The leucine that ends the modelled chain of the target, a polyketide cyclase, sat between the two variable domains of an antibody Fv, just past a helix rich in arginine and glutamate.

Target: MKINELAPVIASREVEVEASPETIWDIIVAVDSWPDWNSDVKAAFIEGDLAVGTRFSWKAGQLTIRSTVLQMERPHHLVWTGTTTGIKAVHLWQIEKRGEKALVRSEESWEGLLPSILRGTMKRMLSRSIQQTLLYLKREAERRSL

Starting Fv: VH: QVQLQESGPGLVKPSETLSLTCTVSGFSVSSYNLHWVRQAPGKGLEWLGVIHPDGVTDYNTPFTSRLTISVDTSKNQFSLKLSSVTAADTAVYYCARFSVSEAPHWGQGTLVTVSS VL: EIVLTQSPDFQSVTPKEKVTITCRASQSVYSQLHWYQQKPDQSPKLLIKHAFNLLSGIPSRFSGSGSGTDFTLTINSLEAEDAATYYCQQSNSKTWTFGQGTKLEIK

Structure prediction before any mutation:
């Protein structure tokens, strides 16, 4: 499953992480623990375990985002939606094993009125957000790994 | 080849600040998570804290008000400062680097005695 | 804080015997549990990482198992050189912790 490749705002970044795909996966799917390692997430809430069809909510800065898991193939592939006022997002994670390390790719597409009008500004915002999230994830995964 | 070596005073008076330096070679201090661990004579291992490549630190809970770990990239060193020491801080202090690609590297350890 | 409790604290063992050391975590650490060996006047040596992954150069008589809260280090046929203190350590939380140690001596 892919992001919306026709969306007005799309960004993709990747980072090499000195951790196993399984370690990285376990960090990503622990939604209620996101505020512990990602300072851009102020709160996160999930009922039960993450699975296809699971809904969860989280607060990124001032935005409250409601998400639904669309696809989940541990430890390599995860897709969810995000909705907030005026924006519909699709978020994709891909984790590839690279020997003792992993390559982690995060992609997002944003649709809606503001993304359509402010494409350049919002692409820069999304790109920075993805990059920062990948750096926080890298730090947390490497902190746990030996 | 990767090496770490602790250095600093072996004797510190109570209430003063314990200060140690780990000099490293074979890698850059800015590229790895770098740890301090100590061991009181005859006792177990106690993790003190870590400094990450981005400069963020995590400290063991009893030490959050007294411990500072920092990096000097120009000298390829990282350091530990522990304020307001007591006899309970007498220990062998180790610096260490961990990596998924190879076995961890430890310094040889340095004994610091806190005594009047 | 995640407390790791090892059992036993001390064991006197005969060469060639099977030795089992346990580590219990106060809450789940998933597979982020590691085993170290330390001989007198030496730095700790990592034997097993992530519950069961034996490091290169460590004899195959060492093995690890478990997940969640209950973990085991096994030495399948003890050698005299295995007399040491063994520690478990978790990396799941931001605050790493060690178990209290298990000292193995040769009878």
């Amino acid at each position: 499953m892919k992001i919306n490749e026709l969306a007005p705002v799309i960004a993709s970044r990747e980072v090499e992480v000195e951790a196993s795909p399984e370690t990285i996966w376990d960090i990503i799917v622990a939604v209620d623990s996101w505020p512990d390692w990602n300072s851009d997430v102020k709160a996160a809430f999930i009922e039960g375990d993450l699975a296809v069809g699971t809904r969860f909510s989280w607060k990124a800065g001032q935005l409250t985002i409601r998400s639904t898991v669309l696809q989940m193939e541990r430890p390599h592939h995860l897709v969810w939606t995000g909705t907030t006022t005026g924006i519909k997002a699709v978020h994709l994670w891909q984790i590839e094993k690279r020997g003792e390390k992993a390559l982690v790719r995060s992609e997002e597409s944003w649709e809606g009125l503001l993304p359509s009008i402010l494409r350049g500004t919002m692409k820069r915002m999304l790109s920075r957000s993805i990059q920062q999230t990948l750096l926080y994830l890298k730090r947390e995964a490497e902190r746990r790994s030996l | 080849q990767v090496q770490l070596q602790e250095s600093g005073p072996g004797l510190v008076k109570p209430s003063e600040t314990l200060s140690l330096t780990c000099t490293v070679s074979g890698f850059s201090v800015s590229s790895y998570n770098l740890h301090w661990v100590r061991q009181a004579p005859g006792k177990g291992l106690e993790w003190l804290g870590v400094i990450h490549p981005d400069g963020v630190t995590d400290y063991n809970t009893p030490f959050t008000s007294r411990l500072t770990i920092s990096v000097d990239t120009s000298k390829n060193q990282f350091s530990l400062k522990l304020s307001s020491v007591t006899a309970a801080d007498t220990a062998v202090y180790y610096c260490a680097r961990f990596s998924v690609s190879e076995a961890p590297h430890w310094g040889q350890g340095t004994l610091v005695t806190v005594s009047s | 804080e995640i407390v790791l409790t090892q059992s036993p604290d001390f064991q006197s063992v005969t060469p060639k015997e099977k030795v089992t050391i346990t580590c219990r975590a106060s809450q789940s650490v998933y597979s982020q549990l590691h085993w170290y060996q330390q001989k007198p006047d030496q730095s700790p040596k990592l034997l097993i990482k992530h519950a069961f992954n034996l490091l290169s150069g460590i004899p195959s008589r060492f093995s690890g198992s478990g997940s969640g809260t209950d973990f085991t280090l096994t030495i399948n046929s003890l050698e005299a050189e295995d007399a040491a203190t063994y520690y478990c350590q978790q990396s799941n939380s931001k605050t790493w912790t060690f178990g209290q140690g298990t000292k193995l001596e040769i009878k």

All structures were predicted and all effects came from comparing the computed interfaces, so nothing here was measured. Residues are numbered sequentially along each chain, and those without a VH or VL label belong to the target.

At the start, that leucine, L146, lay against VH F98 and VL H34, L46, K49 and W96. CDR-L3 hydrogen-bonded to R143 through its backbone, while VH D54 formed a salt bridge with R139. Each trial mutated the best design so far, called the template.

## Trial 1: CDR-L1 and CDR-L3

VL S31→H and VL S91→T together improved the modelled interface. VL S31 had lacked a steady partner, whereas the histidine hydrogen-bonded to R74. VL T91 kept the serine's bonds to R143 and R144 and also packed against L146, plausibly through its extra methyl group. Either mutation could have been responsible, and both entered the template.

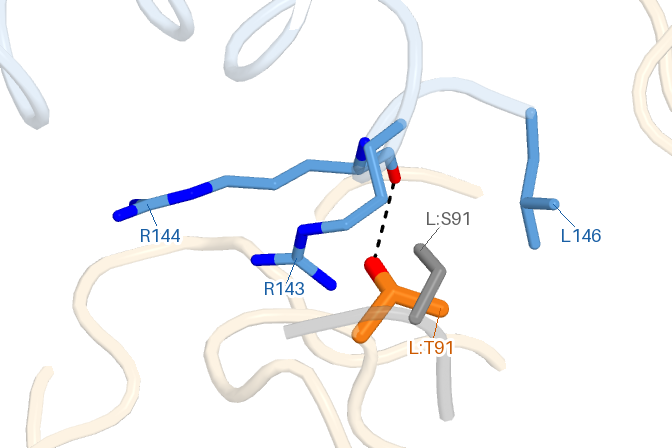
VL S91→T, with the old side chain in gray, the new one in orange and target residues R143, R144 and L146 in blue. These views use one predicted model apiece and draw its polar contacts as dashes; the text counts only contacts that most of the models share.

## Trial 2: Two arginines

VH S101→R with VL Y30→R underperformed in silico. In CDR-H3, VH R101 replaced a glancing contact with E100 by a salt bridge to E18. In CDR-L1, VL R30 formed a salt bridge with D26 but lacked the tyrosine's packing against A30. Exposed charge pairs may have been poor compensation for an aromatic surface. The template was kept.

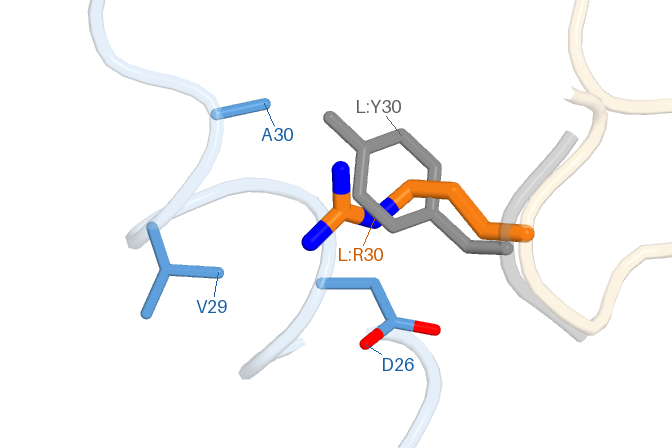
VL Y30→R beside target D26, V29 and A30.

## Trial 3: VL positions 32 and 96

With VL Q32→L and VL W96→R, the predicted effect was strongly negative. The glutamine had hydrogen-bonded to T23 and rested on R144, and the tryptophan had packed against L146. The variant could not be placed reliably, leaving only inference: a leucine side chain cannot hydrogen-bond, and arginine brings charge to a nonpolar contact.

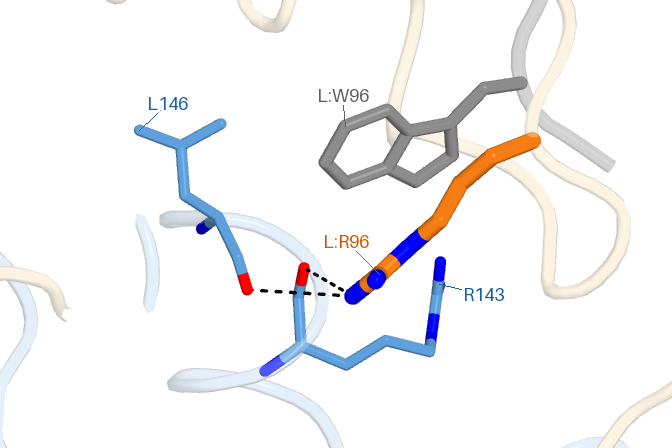
VL W96→R with target R143 and L146.

## Trial 4: Both CDR3 loops

VH V100→S plus VL K94→W made the Fv far less likely to bind, by the model. The valine had touched E18 and S145, while the lysine had lain along R143 and bonded to the D36 backbone. No dependable complex emerged to show whether lost valine packing or the bulky indole mattered more.

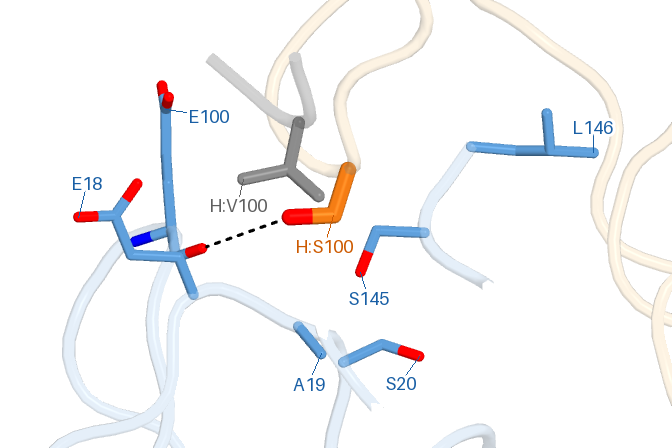
VH V100→S among target E18, A19, S20, E100, S145 and L146.

## Trial 5: Framework and CDR-L3

The modelled interface deteriorated sharply with VL K49→F and VL S93→Q. The framework lysine had donated a hydrogen bond to the L146 backbone, which phenylalanine cannot do. VL S93 had bonded to R143 through its own backbone, which glutamine could in principle preserve. That made the lysine's loss the likelier cause, though the variant's placement was uncertain.

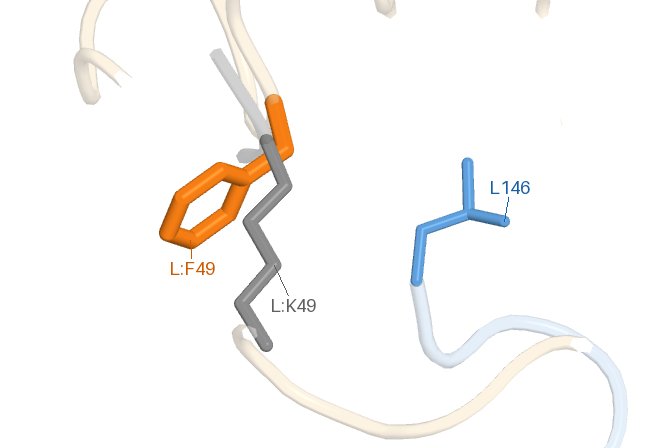
VL K49→F next to target L146.

## Trial 6: VL position 94

VL K94→R alone had a negative predicted effect. Arginine retained the lysine's contacts with the D36 backbone and R143. Elsewhere, VL gained contacts with T23 and D26, but the VL T91 backbone lost its bond to R143 and VH V100 left S145. These mixed shifts did not clearly explain the result, and lysine stayed.

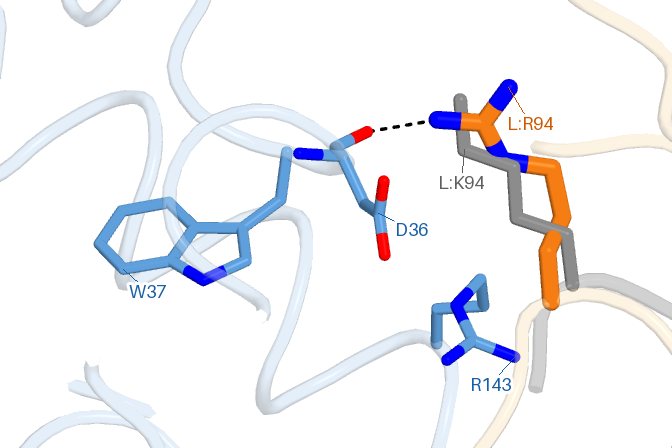
VL K94→R near target D36, W37 and R143.

## Trial 7: An acid in CDR-H2

VH H52→E left the modelled interface about level with the template. Histidine had packed against R139 and R143, and glutamate instead formed a salt bridge with R139. Along with scattered gains and a loss elsewhere, this appeared to be an even exchange. The mutation was not adopted.

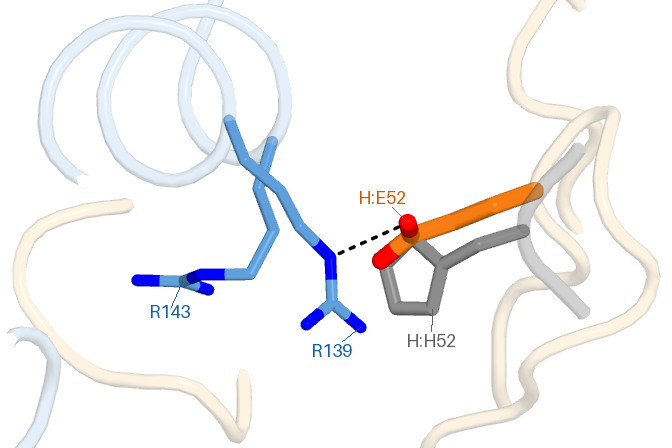
VH H52→E with target R139 and R143.

## Trial 8: Serine and histidine

VH S99→H, combined with the reversion VL H31→S, outperformed the template in silico. VH S99 had only grazed L146, but the larger histidine packed against E18 and hydrogen-bonded to it. VL S31 kept a bond to R74 and engaged D26 through both backbone and side chain. VH N33 also reached the E142 backbone.

The same VL serine had made no steady contact at the start, so its role apparently depended on its surroundings. Both mutations were carried forward, their separate contributions unresolved.

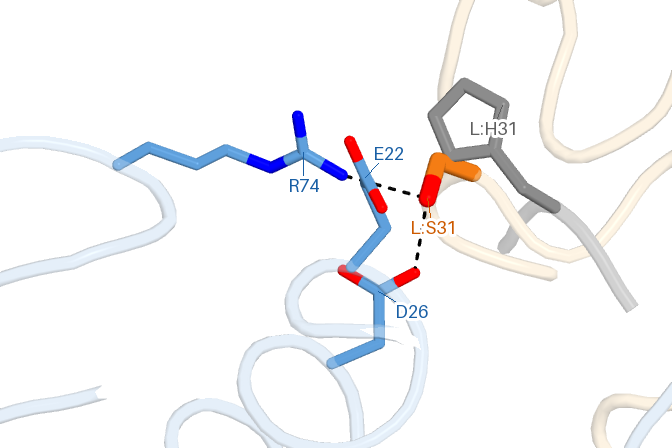
VL H31→S beside target E22, D26 and R74.

## Trial 9: Two phenylalanines

VH F98→L and VL F52→H caused a large deterioration in the modelled interface. VH F98 had packed against L146, whereas VL F52 in CDR-L2 had no lasting target contact. Shrinking the wall around L146 was a plausible cause, but without a trustworthy pose an indirect effect from CDR-L2 remained possible.

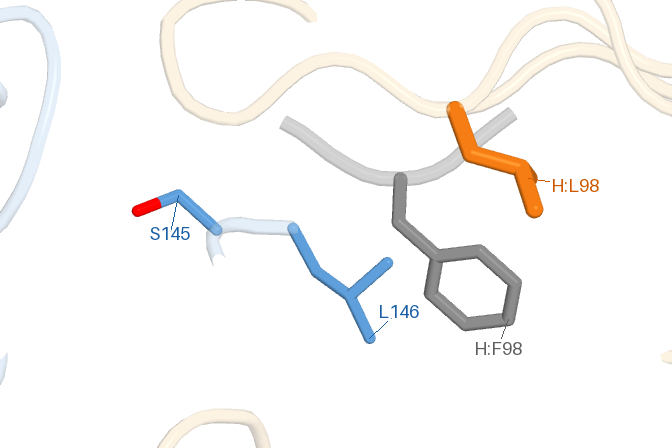
VH F98→L with target S145 and L146.

## Trial 10: CDR-H2 and CDR-L3

Pairing VH H52→Y with VL W96→R made binding much less likely, by the model. In the template, the histidine rested on R143 and the tryptophan on R144; the variant's contacts could not be established. As in trial 3, arginine replaced an aromatic ring near the target's own arginines, suggesting repulsion, although that mutation was never tested alone.

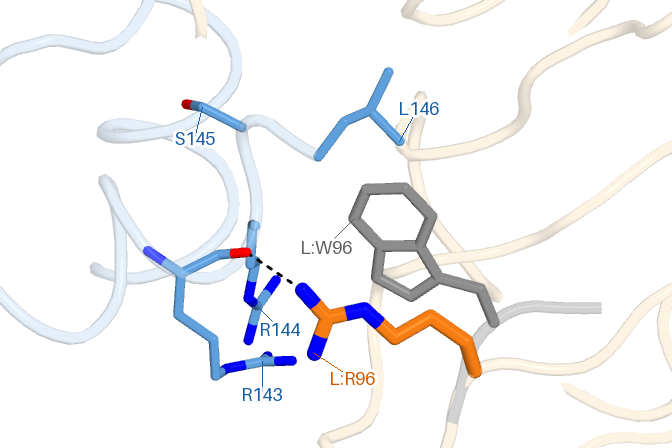
VL W96→R near target R143, R144, S145 and L146.

## Trial 11: Leucine in the framework

VL K49→L underperformed by a wide margin in silico. Lysine had both packed against L146 and bonded to its backbone, while the leucine variant found no convincing placement. Since leucine still offered hydrocarbon surface, the missing feature was probably the charged amine, well suited to the end of the target chain.

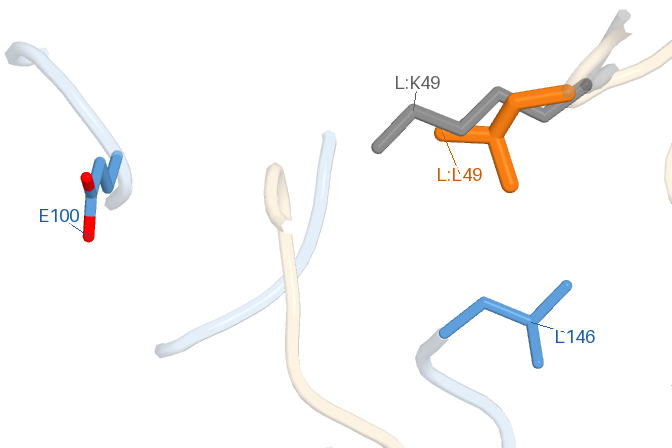
VL K49→L with target E100 and L146.

## Trial 12: VH 98 and VL 91

For VH F98→D with VL T91→Q, the predicted effect was large and negative. Both original residues had packed against L146. The new arrangement was uncertain, but a carboxylate and a longer polar amide would be expected to make poor neighbours for a leucine side chain.

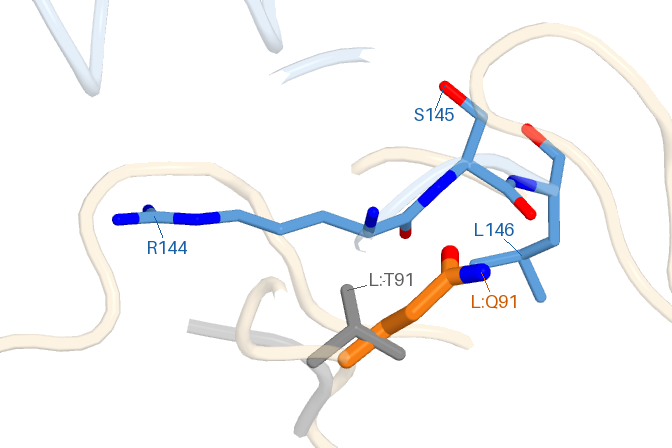
VL T91→Q, laid onto the template's pose, with target R144, S145 and L146.

## Trial 13: VH 101 and VL 32

VH S101→R and VL Q32→R left the Fv far less likely to bind, by the model. The serine had merely brushed E100 and K101, whereas the glutamine had hydrogen-bonded to T23 and D26. Arginine may have been too long for the glutamine's place despite the nearby acid, but no reliable structure was available to confirm it.

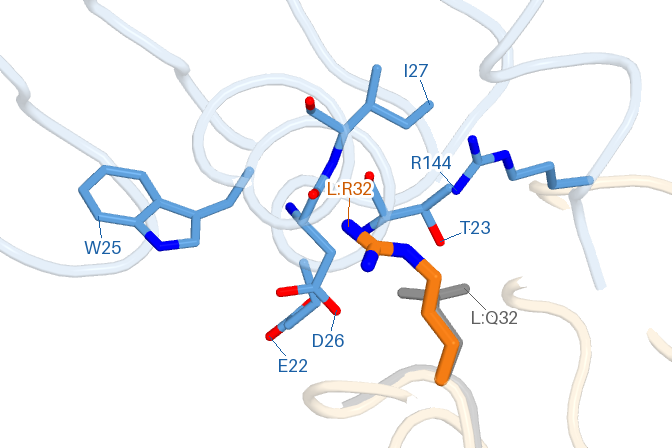
VL Q32→R, superimposed on the template's pose, among target E22, T23, D26 and R144.

## Trial 14: VH 101 and VL 30

With VH S101→R and VL Y30→F, the modelled interface deteriorated greatly. The arginine formed a salt bridge with E18 but came close to the like charge of K101, and VH H99 and VH V100 lost packing on E18 and E100, respectively. VL F30 held D26 and A30 but lost the tyrosine's contact with V29. Either disturbance could have contributed, and neither mutation was kept.

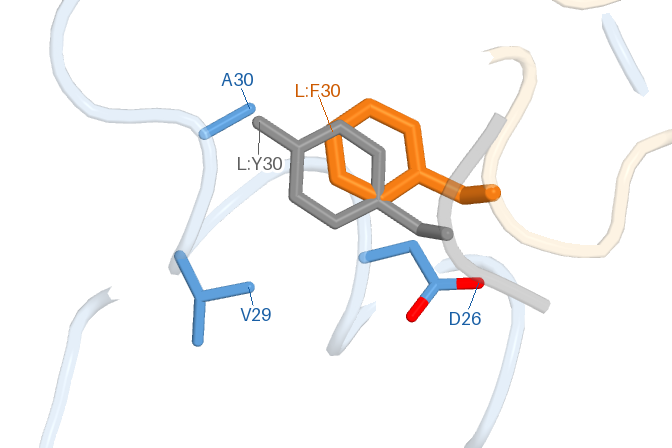
VL Y30→F beside target D26, V29 and A30.

## Trial 15: Glycine in the framework

VL K49→G had a strongly negative predicted effect. Glycine gave up both the packing and the hydrogen bond to L146, and renewed contact between VL W96 and L146 did not make up for it. Aromatic, aliphatic and absent side chains had now all fared badly here, consistent with a need for the lysine's amine.

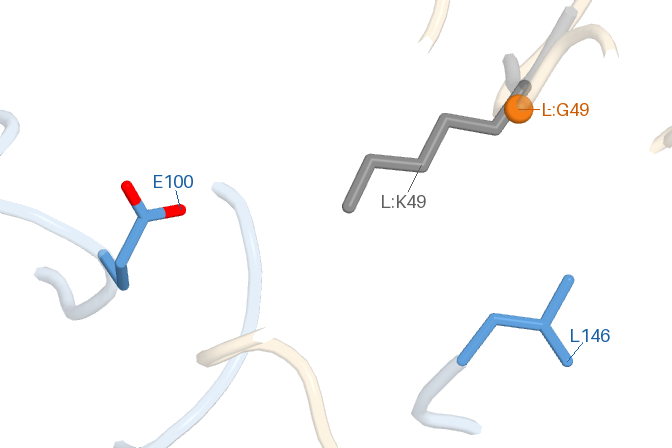
VL K49→G near target E100 and L146.

## Trial 16: Arginine in CDR-L3

VL K94→R, now made on the template from trial 8, improved the modelled interface. In this background the lysine no longer bonded to D36 and sat near the positive charge of R143. Arginine remained near R143 but also packed against E140 and formed a salt bridge with it. That partner, absent in trial 6, probably explained the different outcome. The mutation was retained.

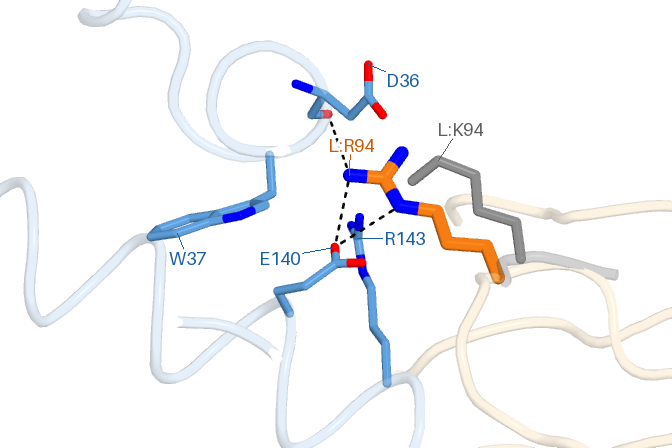
VL K94→R with target D36, W37, E140 and R143.

## The resulting design

The best design came from trial 16. It carried VH S99→H, VL S91→T and VL K94→R, far outperformed the start in silico, and had a confidently predicted interface.

Final Fv: VH: QVQLQESGPGLVKPSETLSLTCTVSGFSVSSYNLHWVRQAPGKGLEWLGVIHPDGVTDYNTPFTSRLTISVDTSKNQFSLKLSSVTAADTAVYYCARFHVSEAPHWGQGTLVTVSS VL: EIVLTQSPDFQSVTPKEKVTITCRASQSVYSQLHWYQQKPDQSPKLLIKHAFNLLSGIPSRFSGSGSGTDFTLTINSLEAEDAATYYCQQTNSRTWTFGQGTKLEIK

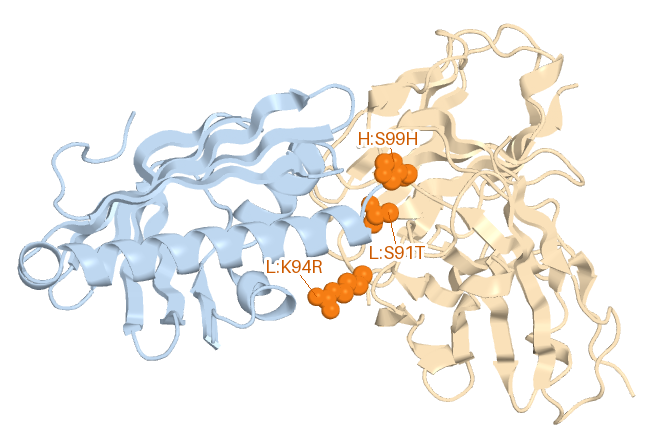
The whole final complex, with the target in pale blue, the binder in pale orange and side chains that differ from the start as orange spheres.

## What the predictions favored

The predictions favored a largely aromatic, uncharged enclosure for L146, built from VH F98 and VL H34, T91 and W96, with VL K49 bonding to the leucine's backbone. The evidence was most direct for that lysine, which was twice replaced alone.

Around this centre, the preferred design had hydrogen-bonding side chains facing acidic and polar patches: VH H99 at E18, VL S31 at D26 and R74, and VL Q32 at T23 and D26. VL Y30 and VH V100 supplied packing. On the terminal helix, VH D54 paired with R143, and VL R94 helped only in the setting where it reached E140.

The changes to avoid were removing the amine at VL 49 and, on evidence from paired mutations only, putting charge into the walls of the leucine enclosure or arginine at VH 101, VL 30 or VL 32. A new salt bridge was no assurance of better predicted binding when existing packing was lost with it.